Side-chain changes in a minibinder against Thermotogales hydroxymethylglutaryl-CoA reductase

A methionine at the very start of the target chain marked the site on hydroxymethylglutaryl-CoA reductase from Thermotogales. Around it lay a short helix and several loops, rich in nonpolar side chains. None of the binders described here was made or assayed, and all structures and binding effects were computed.

Target sequence: MILPDGVAKKLVKSISQDDEGLKFELTNPLMNVTIRGMERISIDENPIDKKNVILRFENMEKDLGKIEDEGGMKFKVGSTVEVVLRGWKIDSGDHTMKFTILTKEFGRIDMKVPLKI

Starting sequence of the 93-residue minibinder: KKKKKKKKKKKATKEIMKIFKKEIKKIKKEVKKSNDDKEKSKLREAILYFLLMRYFFKQGDFEPVLELIESAKNALPSLIGKILDKLIKLLKQ

Here is the predicted structure of the unmutated complex.
């Protein structure tokens, strides 16, 4: 499934960057889902290595490898996951981020998110 | 004329919410009945469209609802096209 751009940008919030990297929040307003992974992550067509992607949820932090090894990460309705792209820093201005979320319940969800830094 | 238009909008709003509830419930049952992984995938995609439409509609944010309808018409025309056409008509009220 490819989310429309106007939809995708409304589910991605709190975009920021610091010494750790580029960070954003994914919200889940719909229902309980299981995130099995993420793939095809890029900014302005520059791919991001999956090993540099961390998901922070409540008091836990998991890289994508651990999420895959554990059979997924539960993402409860009404909660938020912080995604950290370690080592990424982008210039101020307009950018385009793309990624695919792999879910148990809905399969592949492709997102294209405009970023303004 | 403004009072009549407001009453028609309230009725359309209630009918749209009824459609979301009914279609989500119906398609969830169809997923459970299906033994075809391809069919299940399309049915689950339809559920996601209706959940997103309902969420933004309840927020009063209609631009993403219209984007979702257009996307769903392109992705699942045979499965939900008739219902999406009905939603468009109701949203125009």
């Amino acid at each position: 499934m490819i989310l429309p751009d106007g939809v995708a940008k409304k589910l991605v919030k709190s975009i920021s960057q610091d010494d750790e990297g580029l960070k954003f929040e994914l919200t889940n307003p719909l229902m309980n889902v299981t995130i099995r992974g993420m793939e095809r992550i890029s900014i302005d067509e520059n791919p991001i290595d999956k090993k540099n992607v961390i998901l922070r949820f409540e008091n836990m932090e998991k890289d994508l490898g651990k999420i895959e090894d554990e059979g997924g990460m539960k993402f409860k309705v009404g909660s938020t996951v912080e995604v950290v792209l370690r080592g990424w820093k982008i210039d101020s201005g307009d950018h385009t981020m793309k990624f695919t979320i792999l879910t148990k319940e809905f399969g592949r969800i492709d997102m294209k998110v405009p970023l303004k830094i | 004329k403004k009072k009549k238009k407001k009453k028609k909008k309230k009725k359309a709003t209630k009918e749209i919410m009824k459609i979301f509830k009914k279609e989500i419930k119906k398609i969830k049952k169809e997923v459970k009945k299906s033994n075809d992984d391809k069919e299940k995938s399309k049915l689950r995609e339809a559920i996601l469209y209706f959940l997103l439409m309902r969420y933004f509609f309840k927020q009063g944010d209609f631009e993403p609802v219209l984007e979702l309808i257009e996307s769903a018409k392109n992705a699942l025309p045979s499965l939900i096209g008739k219902i999406l056409d009905k939603l468009i008509k109701l949203l125009k009220q």

The binder's second helix faced target M1, V7, K10, P29, L30, M31, F106 and I109. Its third helix lay against target P4, G6, V7 and K10, and binder D61, in the intervening loop, formed a salt bridge with K10. Each candidate was built from and compared with the current lead, initially the starting design.

The first candidate, E67->H with S71->E, was expected to weaken the complex greatly. Both third-helix positions still touched target P4, but histidine lacked the glutamate's hydrogen bond to the backbone of target G6, and binder L52 lost target V7. The missing bond and the new charge beside a proline were both plausible causes.

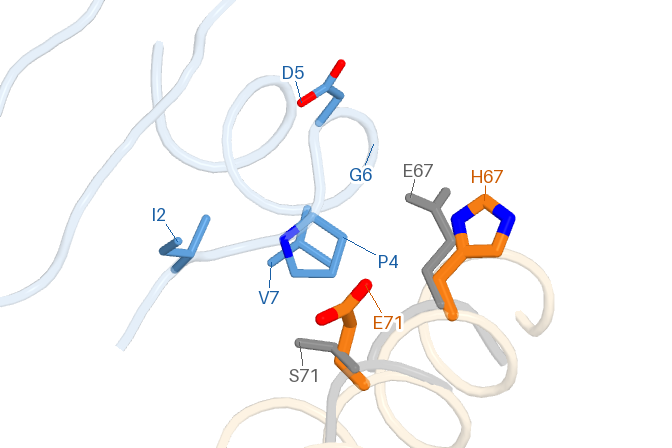
E67->H and S71->E near target P4, G6 and V7, with old side chains in gray, new ones in orange and target residues in blue. These views use one predicted model apiece and draw its polar contacts as dashes; the text counts only contacts that most of the models share.

For I47->M with L52->D, the likely result was a large loss of affinity. In the second helix, I47 had only grazed target F106, whereas L52 had rested on target V7 and L30. No reliable bound arrangement emerged, so new contacts could not be assigned, although burying a carboxylate among nonpolar groups is generally costly.

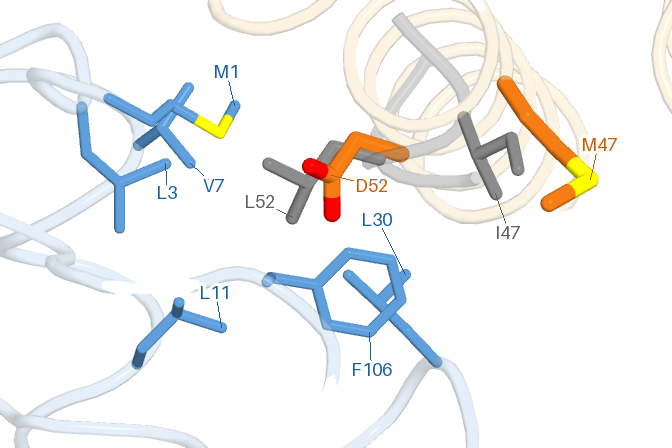
L52->D and I47->M with target V7, L30 and F106.

Where E45->F and F56->M were made, predicted affinity slipped. These second-helix positions kept their partners, target M1 for the former and V7 and K10 for the latter. However, binder L52 lost target V7, and binder P64 shifted from target K10 to G6, suggesting a less favorable seating on the target helix.

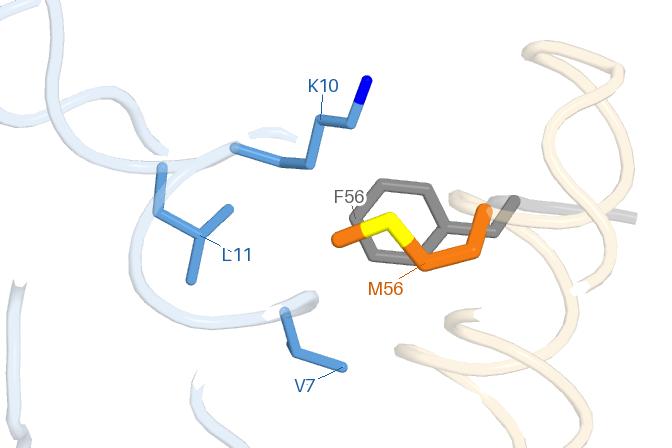
F56->M beside target V7, K10 and L11.

Combining L52->D with S71->A was expected to destabilize the complex severely. Leucine had covered target V7 and L30, and serine had touched target P4, but again the binder could not be placed with confidence. The aspartate, shared with the other such candidate, was the likelier cause.

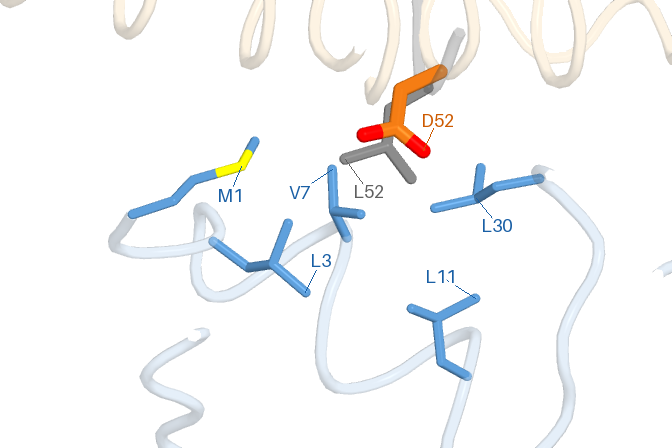
L52->D among target L3, V7, L11 and L30.

Y49->F with R54->Q probably made no real difference to affinity. Phenylalanine lay on target M1 as tyrosine had, suggesting that the hydroxyl was dispensable. Position 54, also in the second helix, made no lasting target contact with either side chain. The current lead was retained.

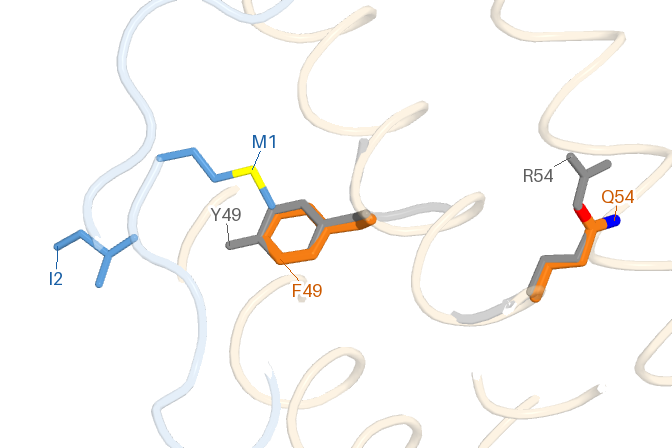
Y49->F and R54->Q, shown with target M1 and I2.

With K1->S and S41->Q, predicted affinity climbed. The binder's first residue had no persistent target contact before or after. In the second helix, S41 had likewise lacked a partner, but glutamine donated or accepted a hydrogen bond at the backbone of target F106. Its longer reach offered a plausible explanation, although the change was not tested alone. This candidate became the current lead.

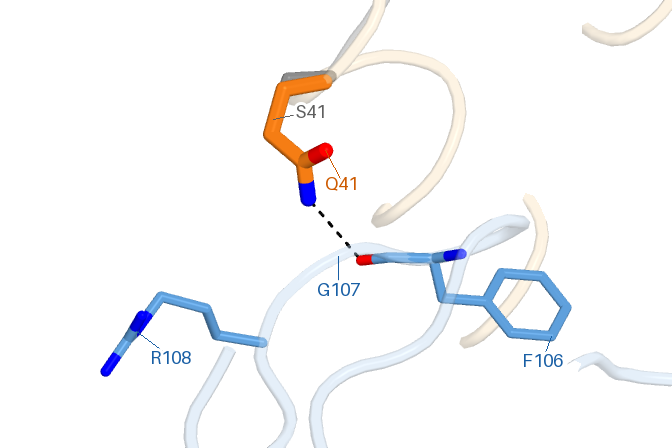
S41->Q beside target F106, G107 and R108.

E45->M with L51->N was expected to weaken the complex substantially. Methionine kept the glutamate's contact with target M1, but asparagine touched only target M31, where leucine had spanned M31 and F106. Binder Q41 lost its hydrogen bond, and L48 and L52 lost target I109 and V7, respectively. New contacts from binder Q41, R44 and I47 apparently did not compensate for a short amide in a nonpolar patch.

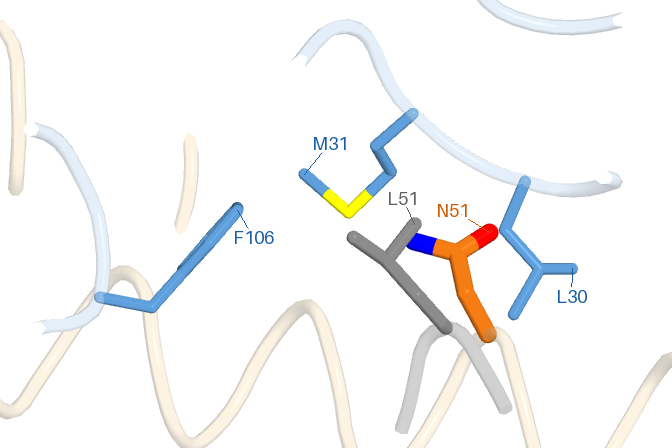
L51->N with target L30, M31 and F106.

I47->Y with S71->T probably left affinity much as it was. Tyrosine lay against target M31 and F106, where isoleucine had only brushed the latter, and threonine kept the serine's contact with target P4. Binder R44, L52 and Y55 also gained contacts, yet the added packing brought no evident benefit, and neither change was kept.

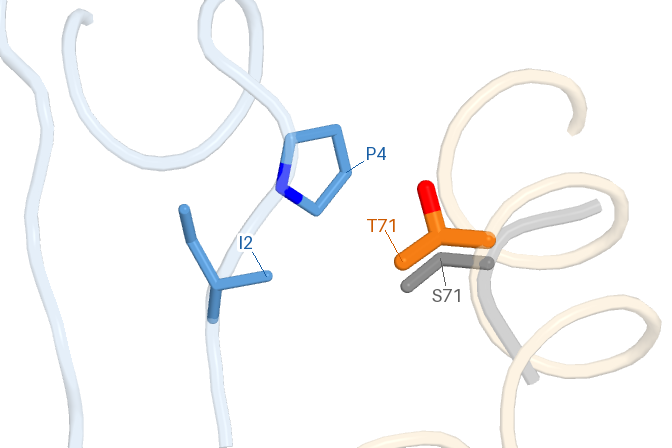
S71->T next to target I2 and P4.

On introducing L48->H and L68->I, modelled affinity fell steeply. In the second helix, L48 had touched target M1, F106 and I109, and histidine exchanged I109 for L30. In the third, isoleucine kept target V7 but lost P4. Binder L51 and L52 also shed contacts. Either a polar ring or altered branching could have disturbed this hydrophobic center.

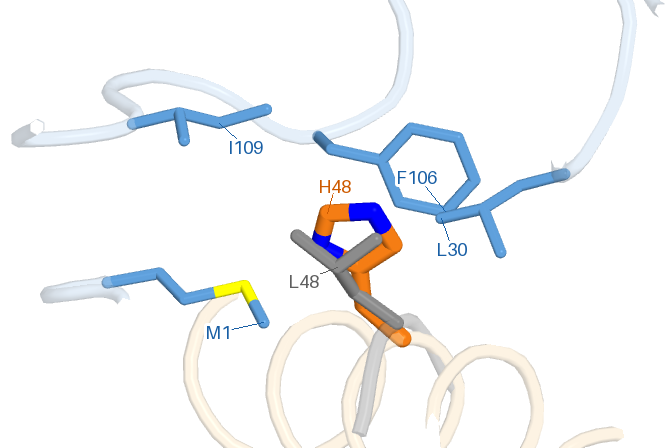
L48->H among target M1, L30, F106 and I109.

L52->Y with D61->E was expected to loosen the complex. Glutamate preserved the salt bridge to target K10. Tyrosine kept target L30 and reached M1, L3 and L11, but gave up V7, while binder L51 lost target M31. The ring may have been too bulky for the space leucine had filled.

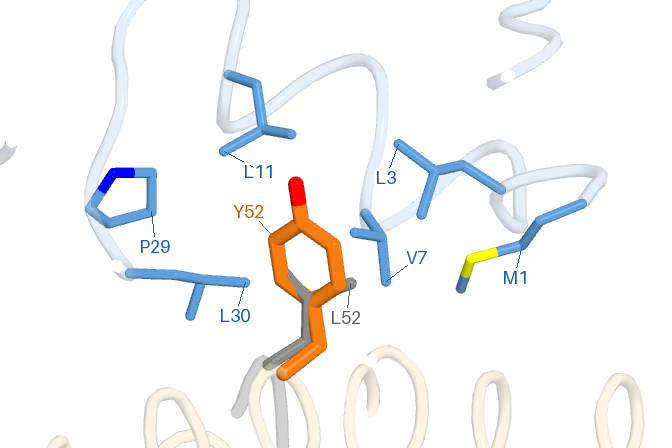
L52->Y among target M1, L3, V7, L11 and L30.

The probable effect of L68->V with S71->Q was a loss of affinity. The shorter valine scarcely reached target P4 and V7, both of which leucine had covered. Glutamine stayed on P4 and added a hydrogen bond to the backbone of target I2, apparently too little to offset the thinner packing.

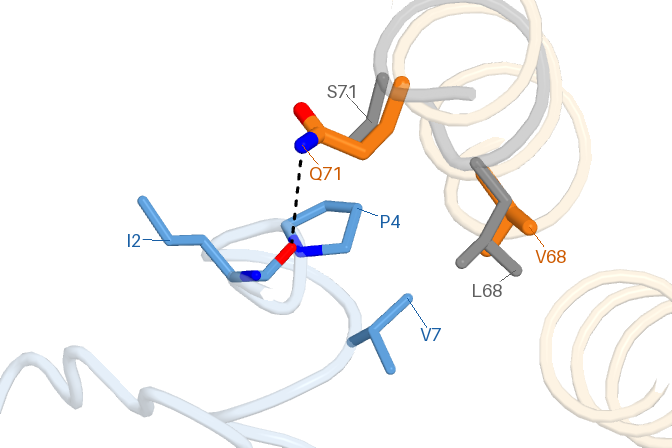
S71->Q and L68->V with target I2, P4 and V7.

When E45->S accompanied L68->V, predicted affinity dropped sharply. Serine made only a glancing contact with target M1, against which glutamate had rested, and valine again fell short of target P4 and V7. Shortening both side chains presumably left the interface poorly filled, though their separate shares were unresolved.

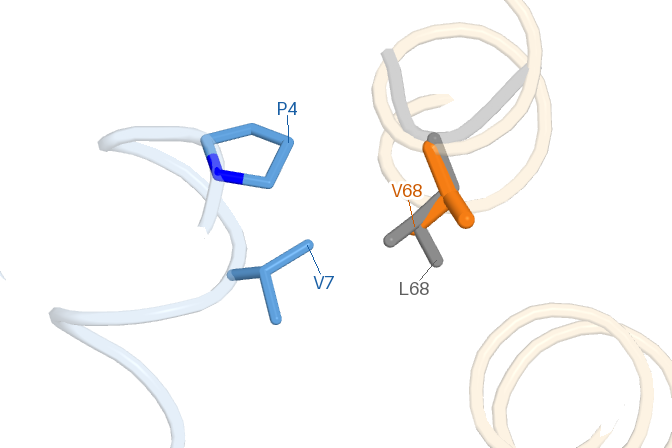
L68->V opposite target P4 and V7.

R44->N with L48->F was expected to weaken the complex. In the second helix, asparagine replaced the arginine's packing against target E105 with a hydrogen bond to its backbone. Phenylalanine kept the leucine's partners and added target L3 and L30, but binder Y49, L51 and L52 lost target M1, F106 and V7, respectively. The larger ring may have displaced its neighbors.

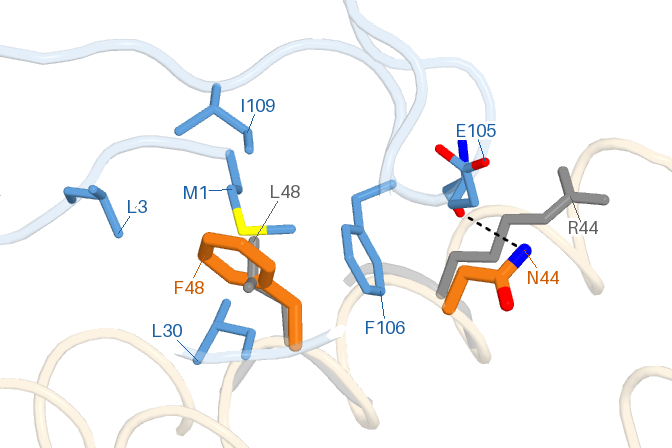
L48->F and R44->N with target M1, L3, L30, E105 and F106.

For R44->K with E45->D, the likely result was a gain in affinity. Lysine lay against target F106, whereas arginine had lain against E105, and binder I47 now also settled on F106. Aspartate drew back from target M1, only skimming it and F106. Closer packing of aliphatic carbons around the phenyl ring may have helped, but neither change could be credited alone. Both passed into the current lead.

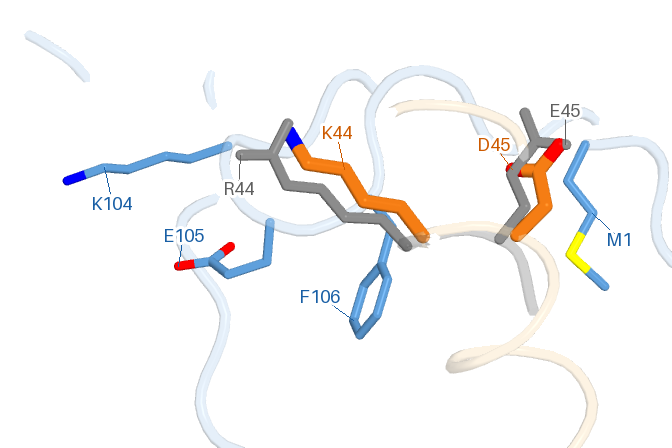
R44->K and E45->D with target M1, E105 and F106.

Where Q41->E and Y49->E were made, computed affinity declined. Glutamate at 41 lost the hydrogen bond to the backbone of target F106, perhaps because a carboxylate lacks the amide's donor. Glutamate at 49 still touched target M1, though without an aromatic face. Binder D45 moved onto M1, but I47, L51 and F56 lost target F106, M31 and V7, respectively.

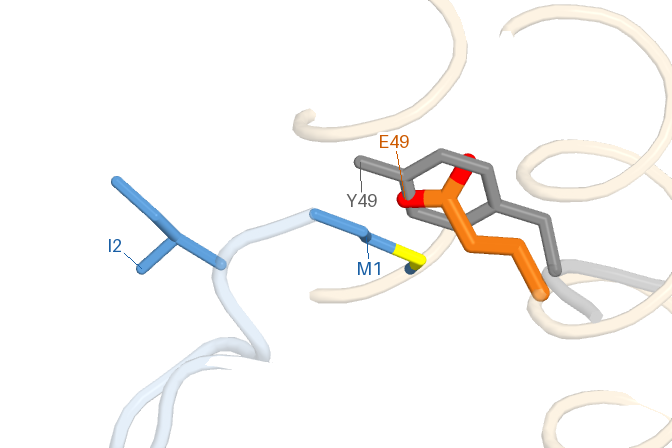
Y49->E beside target M1 and I2.

K44->H with Y49->Q was expected to weaken the complex markedly. Histidine only grazed target E105 and F106, giving up the lysine's packing on F106, while glutamine remained against target M1. Binder I47, L51 and F56 lost the same contacts as with Y49->E, despite gains at D45 and D61. This recurrence suggested that a ring at 49 helped seat the helix.

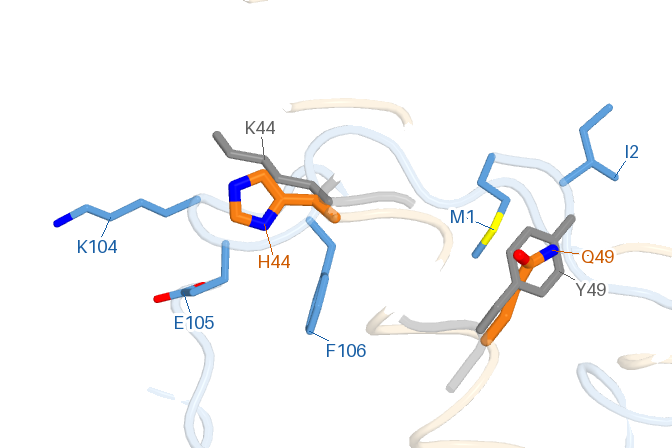
K44->H and Y49->Q with target M1, E105 and F106.

L51->Q with L52->D probably cost a great deal of affinity. Glutamine kept target M31 but lost F106, and aspartate kept target L30 but lost V7. Binder L48 and Y55 picked up target M31 and L30, respectively, which seemingly could not repay the burial of two polar groups in place of leucines.

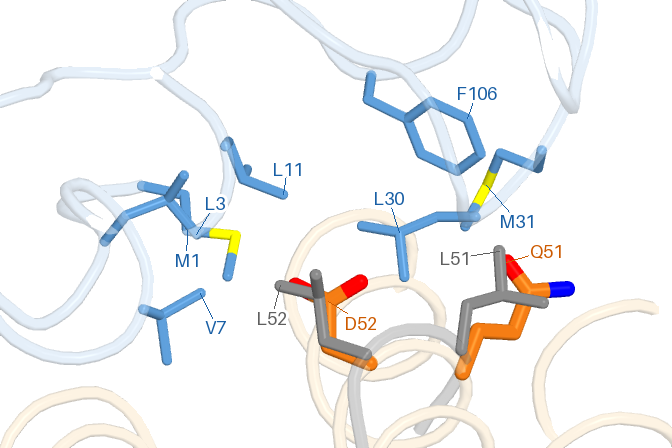
L52->D and L51->Q with target V7, L30, M31 and F106.

The best design overall carried K1->S, S41->Q, R44->K and E45->D. Its interface was modelled with confidence, and it was predicted to bind far better than the starting design.

Final sequence: SKKKKKKKKKKATKEIMKIFKKEIKKIKKEVKKSNDDKEKQKLKDAILYFLLMRYFFKQGDFEPVLELIESAKNALPSLIGKILDKLIKLLKQ

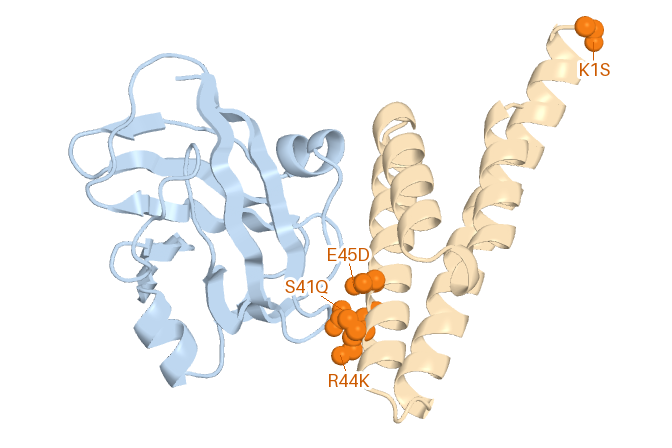
The final complex, with the target in pale blue, the binder in pale orange and side chains that differ from the start as orange spheres.

Taken together, the predictions favored a hydrophobic center of binder leucines: L48 against target M1, F106 and I109, L51 against M31 and F106, L52 against V7 and L30, and L68 against P4 and V7. Every candidate that replaced one fared worse, although always alongside a second change. Around this center, the favored designs placed an aromatic ring at 49 against target M1, and retained Y55 against target P29 and F56 against V7 and K10.

At the rim, the predictions favored a glutamine at 41 reaching the backbone of target F106, and lysine at 44 paired with aspartate at 45, with K44 and I47 resting on the F106 ring. They also favored keeping E67 bonded to the backbone of target G6 and an acidic residue at 61 facing target K10. Tyrosine at 47, glutamine at 54 and threonine at 71 appeared tolerable. The changes to avoid were polar or charged groups in the center, especially aspartate at 52, larger rings at 48 or 52, and valine or isoleucine at 68. Added contacts did not by themselves raise predicted affinity, and the fit of the central leucines appeared to matter more.